The target was a bacterial peptidyl-prolyl cis-trans isomerase.

Target sequence: MPAITTDSGLKYEDLTEGAGDEATKGANVVVHYTGWLTDGQKFDSSKDRNEPFSFPLGAGHVIRGWDEGVQGMKVGGVRKLTIPPELGYGVRGAGGVIPPNATLVFEVELLGI

Starting nanobody, numbered sequentially rather than by an antibody scheme: EVQLLESGGGLVQPGGSLRLSCAASGRSISTLVVGWFRQAPGKGREFVATIGLSASLTYYGDSVKGRFTISRDNSKNTAYLQMNSLRAEDTAVYYCAASRHVIAISFSEGQVDYWGQGTQVTVSS

In silico complex, binder last:
């Protein structure tokens, strides 16, 4: 699927389109993910811990780029998110993990709802 | 090995204030989302507040908004919960909690990677 840029500046691309249920606002979604900086440095992965991550979608429990970007995924899908800093950690970054003004790249696999 | 140690609990009159501290060891707090849960007698744990990796990324439970403030001091490896305008219903054991998932701003009990032992807060006239 071609990459899409939304009005917020979020970019997403479905690397694998899922065949299962669609993730909508209010769902408790279960994912695996890996996150990188734009230079290719990995900063986090649920796969490294072999433990999926779950959260209530659209509830502000994750960075805004995730609350927007995971919506519309279907179970079994893999989506690449390119998250501008205003939808992530902004000009301040995050304590030596995320530099200031960082664009974040994620691959998110929706495992279930 | 990450450990979280709460302090600052005690007995306080209604309308009073307390500040809880959560000192971390074994890992820099700068890599953790930190929060507080509380458990009143005979009840399940209730989410209180979280602070993300950035001090400006905070989330509060509805029952404490406007009265409690969560903060962090990475140089002291410590997070704080300032509790103002305390009420009898705030009586509980307060638990520090932390998560390694850097994209989280808030978390449920099941997403917590590290728990403290708890500190008692009692609000009584």
């Amino acid at each position: 699927m071609p990459a899409i840029t939304t009005d917020s500046g979020l970019k997403y691309e479905d690397l694998t389109e899922g065949a299962g249920d669609e993730a909508t606002k209010g769902a408790n979604v279960v994912v695996h993910y890996t996150g990188w900086l734009t230079d290719g440095q990995k900063f986090d992965s649920s796969k490294d811990r072999n433990e999926p991550f779950s959260f209530p979608l659209g509830a502000g429990h994750v960075i805004r780029g995730w609350d927007e970007g995971v919506q519309g995924m279907k179970v079994g899908g893999v989506r690449k998110l390119t998250i501008p800093p205003e939808l992530g950690y902004g000009v301040r970054g995050a304590g030596g993990v995320i530099p200031p003004n960082a664009t974040l790249v994620f691959e998110v696999e929706l495992l279930g709802i | 090995e990450v450990q979280l140690l709460e302090s600052g609990g005690g007995l306080v009159q209604p309308g009073g204030s307390l500040r809880l501290s959560c000192a971390a060891s074994g890992r820099s707090i700068s890599t953790l989302v930190v929060g507080w849960f509380r458990q009143a007698p005979g009840k399940g744990r209730e989410f209180v507040a979280t602070i993300g990796l950035s001090a400006s990324l905070t989330y509060y439970g509805d029952s404490v908004k406007g009265r409690f403030t969560i903060s962090r001091d990475n140089s002291k490896n410590t997070a704080y919960l300032q509790m103002n305008s305390l009420r009898a219903e705030d009586t509980a054991v307060y638990y520090c909690a932390a998560s390694r998932h850097v994209i989280a701003i808030s978390f449920s009990e099941g997403q917590v990677d590290y728990w403290g032992q708890g500190t008692q807060v009692t609000v009584s006239s």

All structures and binding effects below were predicted from modelled interfaces, not measured.

The first variant, Tyr59→His in the binder's CDR2, was a poorer predicted binder than the starting design, which remained the incumbent. Tyr59 had rested against the target's His61. The smaller, more polar histidine may have covered that ring less well, but the variant could not be placed reliably enough to tell.

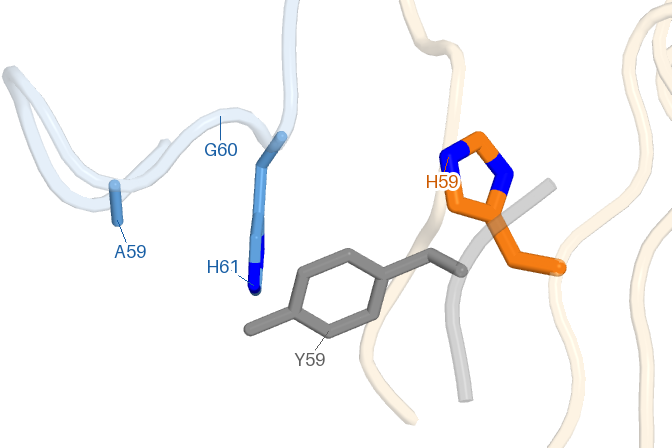
Tyr59→His near the target's Gly60 and His61, with the old side chain gray, the new one orange and target residues blue. The close-ups each come from a single predicted structure, whose polar contacts are dashed; the discussion ignores those that don't recur across predictions.

Leu53→Trp and Ser56→Asp, both in CDR2, together far outperformed the starting design in silico and became the incumbent. Leu53 had touched the target's Ala94 and Val97, whereas tryptophan also reached Phe43, Tyr89, Gly95 and Ile98, spreading its broad ring over a largely nonpolar patch. Ser56 had only grazed the target's Arg92, but aspartate formed a salt bridge with it. The binder's Ser54 also gained a hydrogen bond to the target's Gly93 backbone, while its Val102 lost contact with Phe43. Both mutations made chemical sense, and neither could be credited alone.

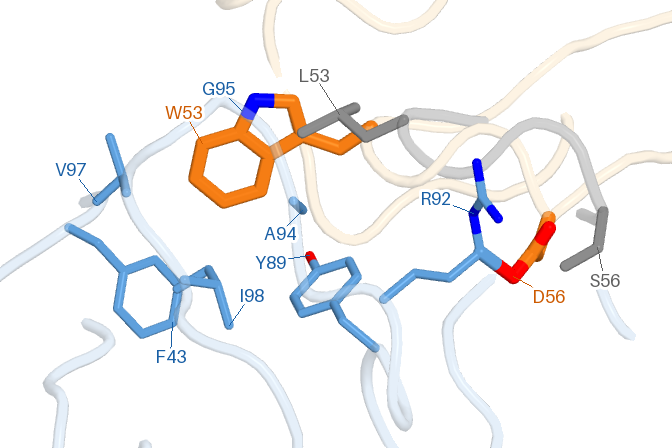
Leu53→Trp and Ser56→Asp with the target's Phe43, Tyr89, Arg92, Ala94, Val97 and Ile98.

With Ser54→Ala in CDR2 and Ile105→Pro in CDR3, the nanobody was predicted to bind far more weakly than the incumbent. No dependable complex emerged, but the old contacts suggested two problems. Alanine lacked the hydroxyl with which serine could bond to the target's Gly93. Proline, having no amide hydrogen and a constrained backbone, might have disrupted the main-chain hydrogen bond between Ile105 and the target's His61.

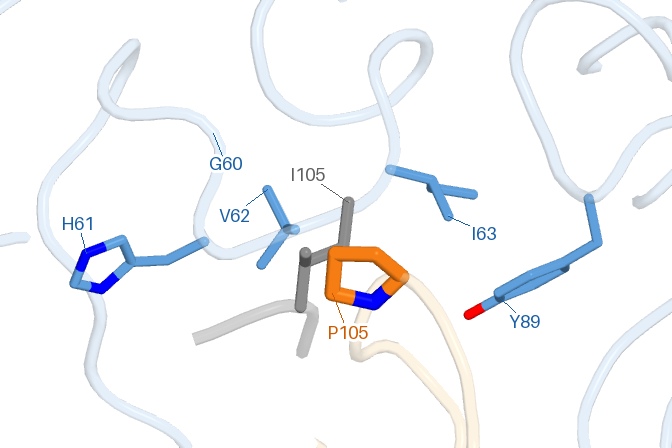
Ile105→Pro beside the target's His61, Val62 and Ile63.

A variant combining Asp56→Met, Arg100→Met and Ile105→Leu was expected to be a much weaker binder and was dropped. The methionines removed the charges behind salt bridges from the binder's Asp56 to the target's Arg92 and from its CDR3 Arg100 to the target's Glu51. Leucine altered the branching of a side chain that had lain against the target's His61, Val62 and Ile63. The new arrangement was uncertain, and the blame could not be divided.

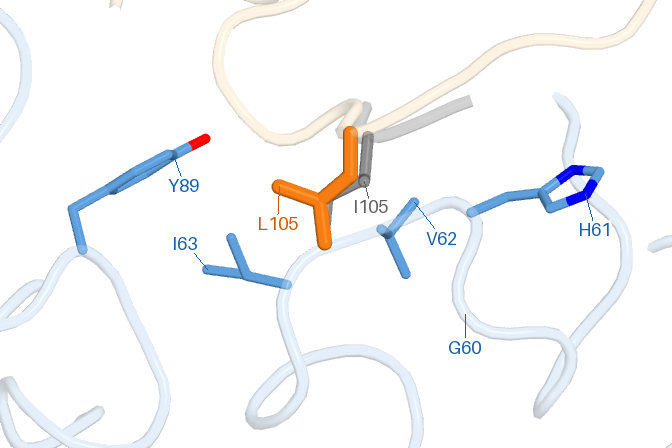
Ile105→Leu beside the target's His61, Val62 and Ile63.

Arg100→Tyr alone underperformed the incumbent in silico by a wide margin, and its position on the target was unresolved. Arginine had lain along the target's Arg49, despite their like charges, while pairing with Glu51. Removing that possible repulsion brought no benefit, which suggested that the salt bridge and the long, flexible side chain mattered more.

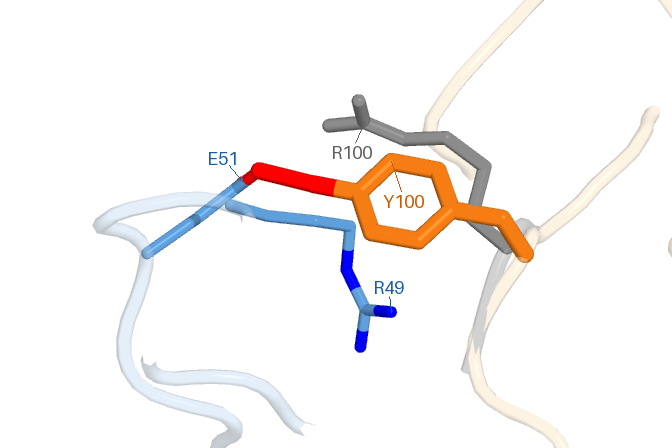
Arg100→Tyr near the target's Arg49 and Glu51.

Ser106→Tyr, in CDR3, gave a better predicted binder and was carried forward. Both serine and tyrosine touched the target's His61 and formed a backbone-to-backbone hydrogen bond with it. The aromatic ring plausibly offered the histidine more surface, although the partner was unchanged. Elsewhere, the binder's His101 gained contact with the target's Glu51.

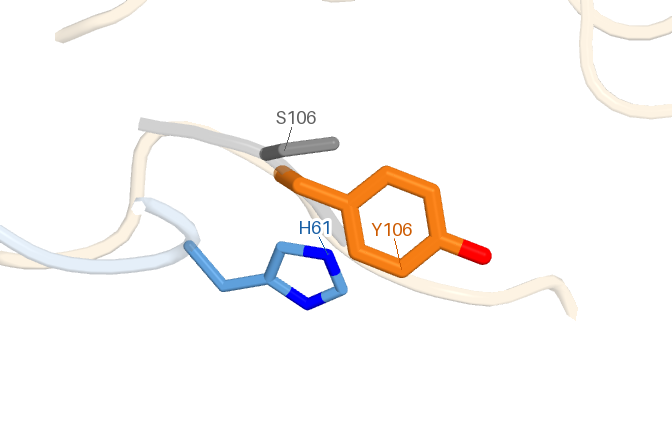
Ser106→Tyr next to the target's His61.

Ser54→Met, Arg100→Glu and Val102→Leu together were predicted to bind much more weakly than the new incumbent. Methionine gave up serine's hydrogen bond to the target's Gly93, and glutamate put a negative charge where arginine had paired with the target's Glu51. Val102, in CDR3, had sat against the target's Phe43 and Asp44, with its backbone bonded to Asp44 and Tyr89. Without a trustworthy model of the complex, leucine's part was unclear.

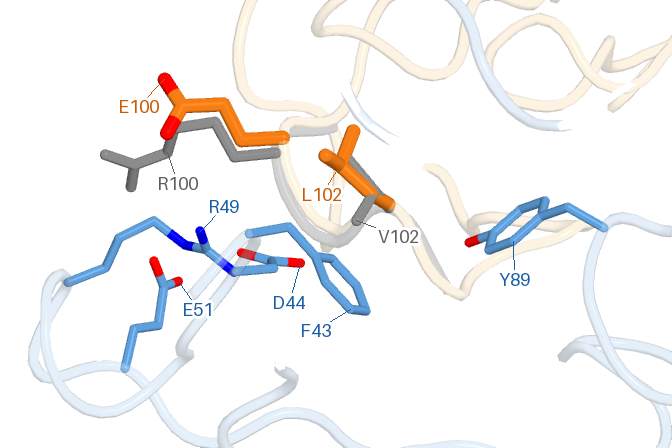
Val102→Leu and Arg100→Glu with the target's Phe43, Asp44, Arg49, Glu51 and Tyr89.

Tested by itself, Val102→Leu was a far poorer predicted binder, so the incumbent stood. Leucine only brushed the target's Asp44 and Tyr89, losing valine's backbone hydrogen bonds to them and its contact with Phe43. In these surroundings, the longer side chain apparently kept the main chain from seating properly.

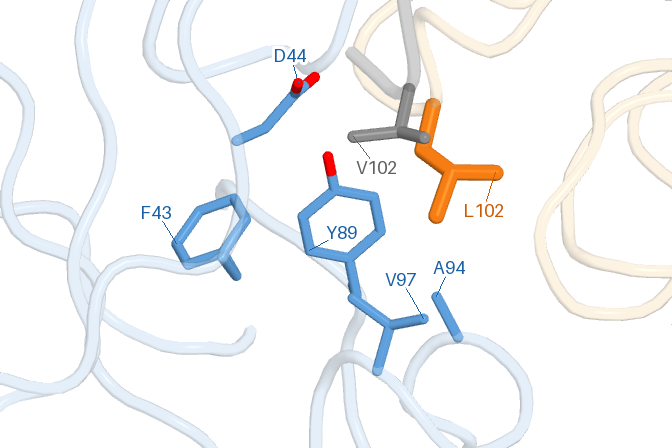
Val102→Leu among the target's Phe43, Asp44 and Tyr89.

The CDR3 pair Ile103→Arg and Asp113→Glu fell far short of the incumbent in silico and yielded no reliable placement. Ile103 had occupied a hydrophobic pocket formed by the target's Tyr33, Phe53, Ile63, Trp66 and Phe106, where burying a charge would probably be costly. Glutamate at 113 retained a negative charge that had been close to the target's Glu51. Arginine was the likelier culprit, though it was not tested separately.

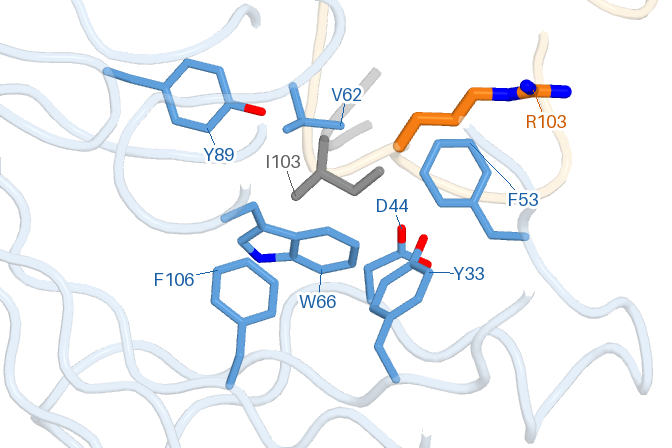
Ile103→Arg among the target's Tyr33, Phe53, Trp66 and Phe106.

Ile103→Trp was also expected to be a much weaker binder and was set aside. Tryptophan kept the backbone bond to the target's Ile63, added hydrogen bonds to Tyr33 and Tyr89, and touched Val62, but lost isoleucine's packing against Ile63 and Phe106. Meanwhile the binder's Ser54 and His101 lost their bonds to the target's Gly93 and Tyr33, respectively, and Arg100 came away from Arg49. The bulky ring seemed to fit the pocket only by disturbing the surrounding interface.

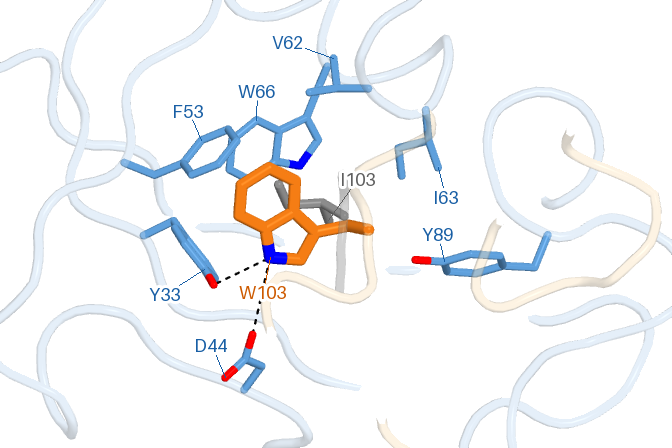
Ile103→Trp with the target's Tyr33, Phe53, Val62, Ile63, Trp66 and Tyr89.

Ser30→Met in CDR1, combined with Arg100→Lys and Tyr106→Glu, greatly underperformed the incumbent in silico. Methionine added bulk where serine had met the target's Gly95, glutamate removed the ring beside His61, and lysine kept a positive charge for Glu51 but lacked arginine's flat guanidinium group. The modelled complex was too uncertain to interpret, and this combination could not show whether lysine alone would be tolerated.

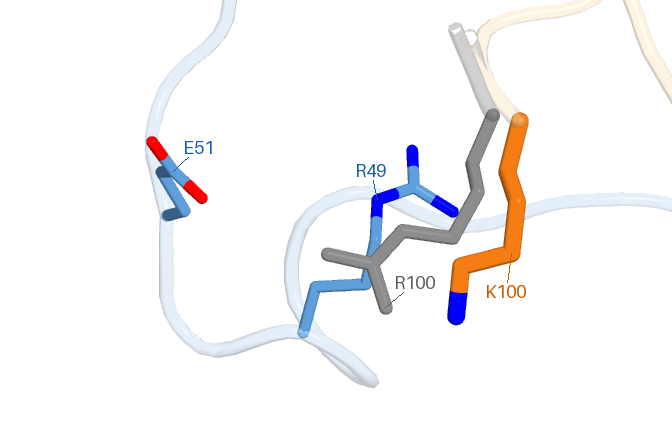
Arg100→Lys near the target's Arg49 and Glu51.

Trp53→Ala with Val102→Leu performed about as well as the incumbent in silico, without replacing it. Alanine gave up tryptophan's broad coverage, making only glancing contact with the target's Tyr89 and Ala94. Leucine, however, now held the backbone bonds to the target's Asp44 and Tyr89 and lay against Asp44. Since Val102→Leu alone had fared so poorly, the positions appeared coupled. Both bordered the target's Phe43 and Tyr89, so shrinking one may have made room for the other.

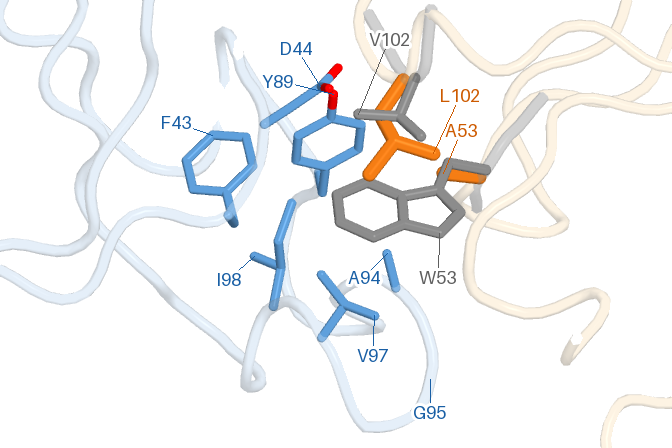
Trp53→Ala and Val102→Leu with the target's Phe43, Asp44, Tyr89, Ala94 and Val97.

The CDR3 mutations Ser99→Ile, Val102→Leu and Ile105→Val were together predicted to bind more tightly, and this variant became the incumbent. Ser99 had made no steady contact, and isoleucine just grazed the target's Phe53. Val105 preserved isoleucine's contacts with the target's His61 and Val62, including the backbone bond to His61. Leu102 missed the target's Phe43 but kept the bonds to Asp44 and Tyr89, and Arg100 gained a backbone bond to the target's Arg49.

Leucine was thus accommodated even with the binder's Trp53 present. The accompanying mutations may have adjusted how the loop sat, but the contacts did not reveal which change produced the gain.

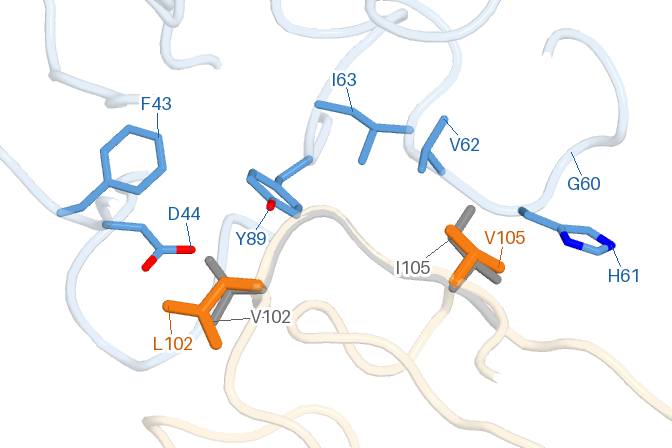
Val102→Leu and Ile105→Val with the target's Phe43, Asp44, His61, Val62 and Tyr89.

Ser54→His, Ala55→Ile and Arg100→Leu made a far poorer predicted binder than this incumbent. Histidine traded serine's bond to the target's Gly93 backbone for one to the Tyr89 backbone, and reached Arg92. Isoleucine met Arg92 more loosely than alanine had, and the binder's Asp56 lost contact with it, suggesting that the extra bulk had shifted CDR2. Leu100 still touched the target's Arg49 but lost both the backbone bond to it and the Glu51 salt bridge. Changes in either loop could have been responsible.

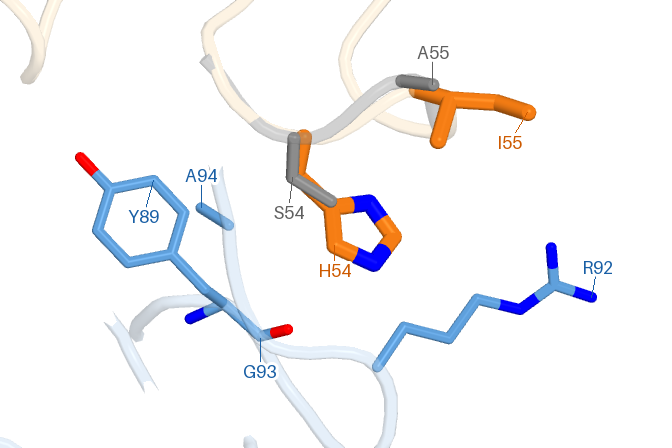
Ser54→His and Ala55→Ile beside the target's Tyr89, Arg92 and Gly93.

Leu57→Ile, in CDR2, was expected to be a weaker binder and was not kept. Both isomers lay against the target's Tyr89, but with isoleucine the binder's Ser54 lost its contact with that ring, and Ile103 lost contact with the target's Tyr33. Moving the branch closer to the backbone may have nudged these other residues out of place.

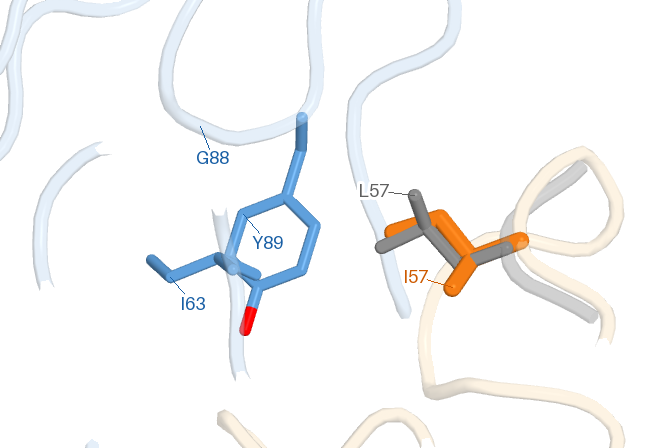
Leu57→Ile near the target's Ile63, Gly88 and Tyr89.

For Arg100→Gly, the prediction was much weaker binding than the incumbent's. Glycine retained the backbone bond to the target's Arg49 but lost the packing against it and the salt bridge to Glu51. The binder's Ser30 and Trp53 both left the target's Gly95, Trp53 also left Phe43, and the binder's Arg27 approached the like-charged Arg49. New contacts from His101 to the target's Tyr33 and from Leu102 to its Val97 did not compensate. Arginine therefore seemed to help position the whole binder.

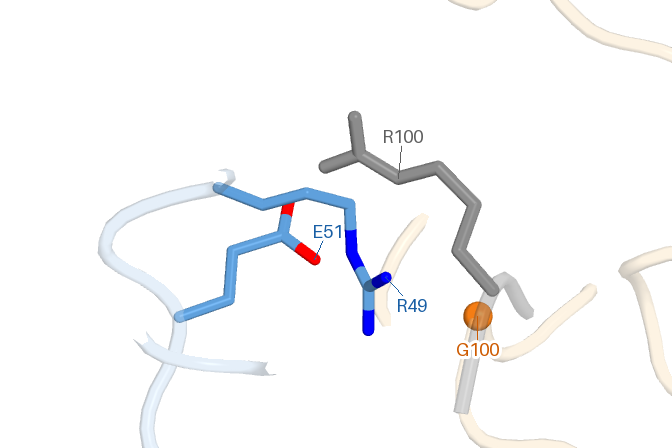
Arg100→Gly near the target's Arg49 and Glu51.

Trp53→Phe with Ala104→Ile underperformed the incumbent in silico by a large margin. Phenylalanine retained the target's Tyr89, Ala94, Val97 and Ile98 but no longer reached Phe43 or Gly95. In CDR3, Ile104 touched the target's Phe53 as alanine had. Although Val105 gained contact with the target's Ile63, Tyr59 lost its hydrogen bond and packing with the target's His61, and Arg100 lost its backbone bond to Arg49. Because alanine at 53 had been tolerated in another combination, crowding at 104 was as plausible a cause as the smaller ring.

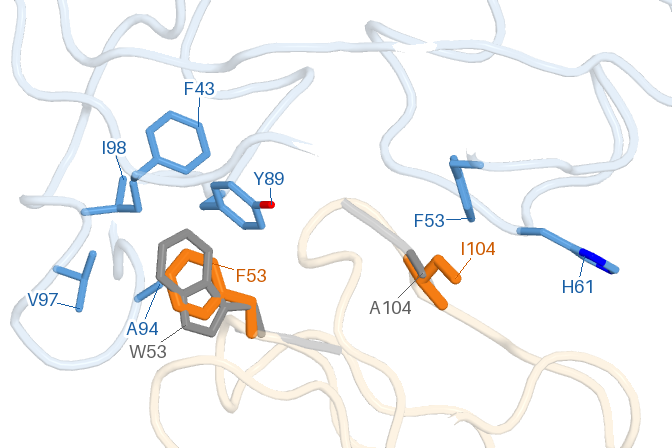
Trp53→Phe and Ala104→Ile with the target's Phe43, Phe53, Tyr89, Ala94, Val97 and Ile98.

The best design overall carried Leu53→Trp, Ser56→Asp, Ser99→Ile, Val102→Leu, Ile105→Val and Ser106→Tyr. It had a confidently modelled interface and was predicted to bind far more tightly than the starting nanobody.

Final sequence: EVQLLESGGGLVQPGGSLRLSCAASGRSISTLVVGWFRQAPGKGREFVATIGWSADLTYYGDSVKGRFTISRDNSKNTAYLQMNSLRAEDTAVYYCAAIRHLIAVYFSEGQVDYWGQGTQVTVSS

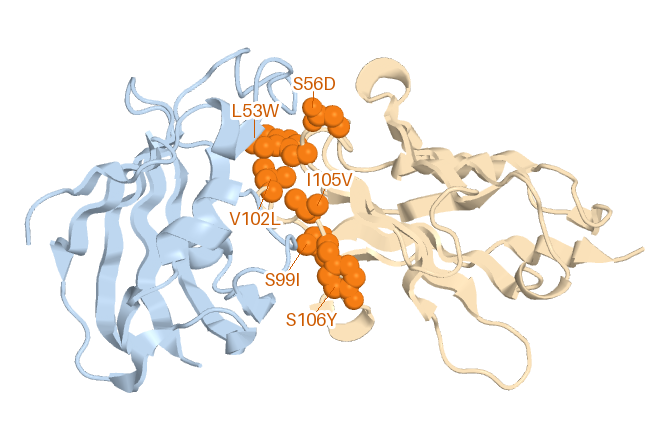
The whole final complex, with the target pale blue, the binder pale orange and side chains that differ from the start as orange spheres.

For this target, the predictions favored a CDR3 that placed a medium-sized aliphatic side chain, Ile103, in the aromatic pocket and secured it with main-chain hydrogen bonds from binder positions 102, 103, 105 and 106. Arg100 was preferred beside the target's Arg49 and Glu51, with His101 bonding to the target's Tyr33 and Arg49. Tyrosines at binder positions 59 and 106 suited the target's His61, and the branched valine or isoleucine served at 105.

In CDR2, the predictions favored Trp53 over the target's nonpolar patch around Tyr89 and Val97, though it was not indispensable in every combination. They also favored a small hydrogen-bonding Ser54 near the target's Gly93 and leucine at 57 against its Tyr89. Asp56 stayed beside the target's Arg92, although their salt bridge was absent from the final model.

The clearest things to avoid were replacing the binder's Arg100 and enlarging Ile103. Charge at 103, proline at 105 and extra bulk at 54, 55 or 104 were also suspect, but were tested only alongside other mutations. Leucine at 102 was favored only with suitable accompanying changes, so that position was best chosen together with its neighbours.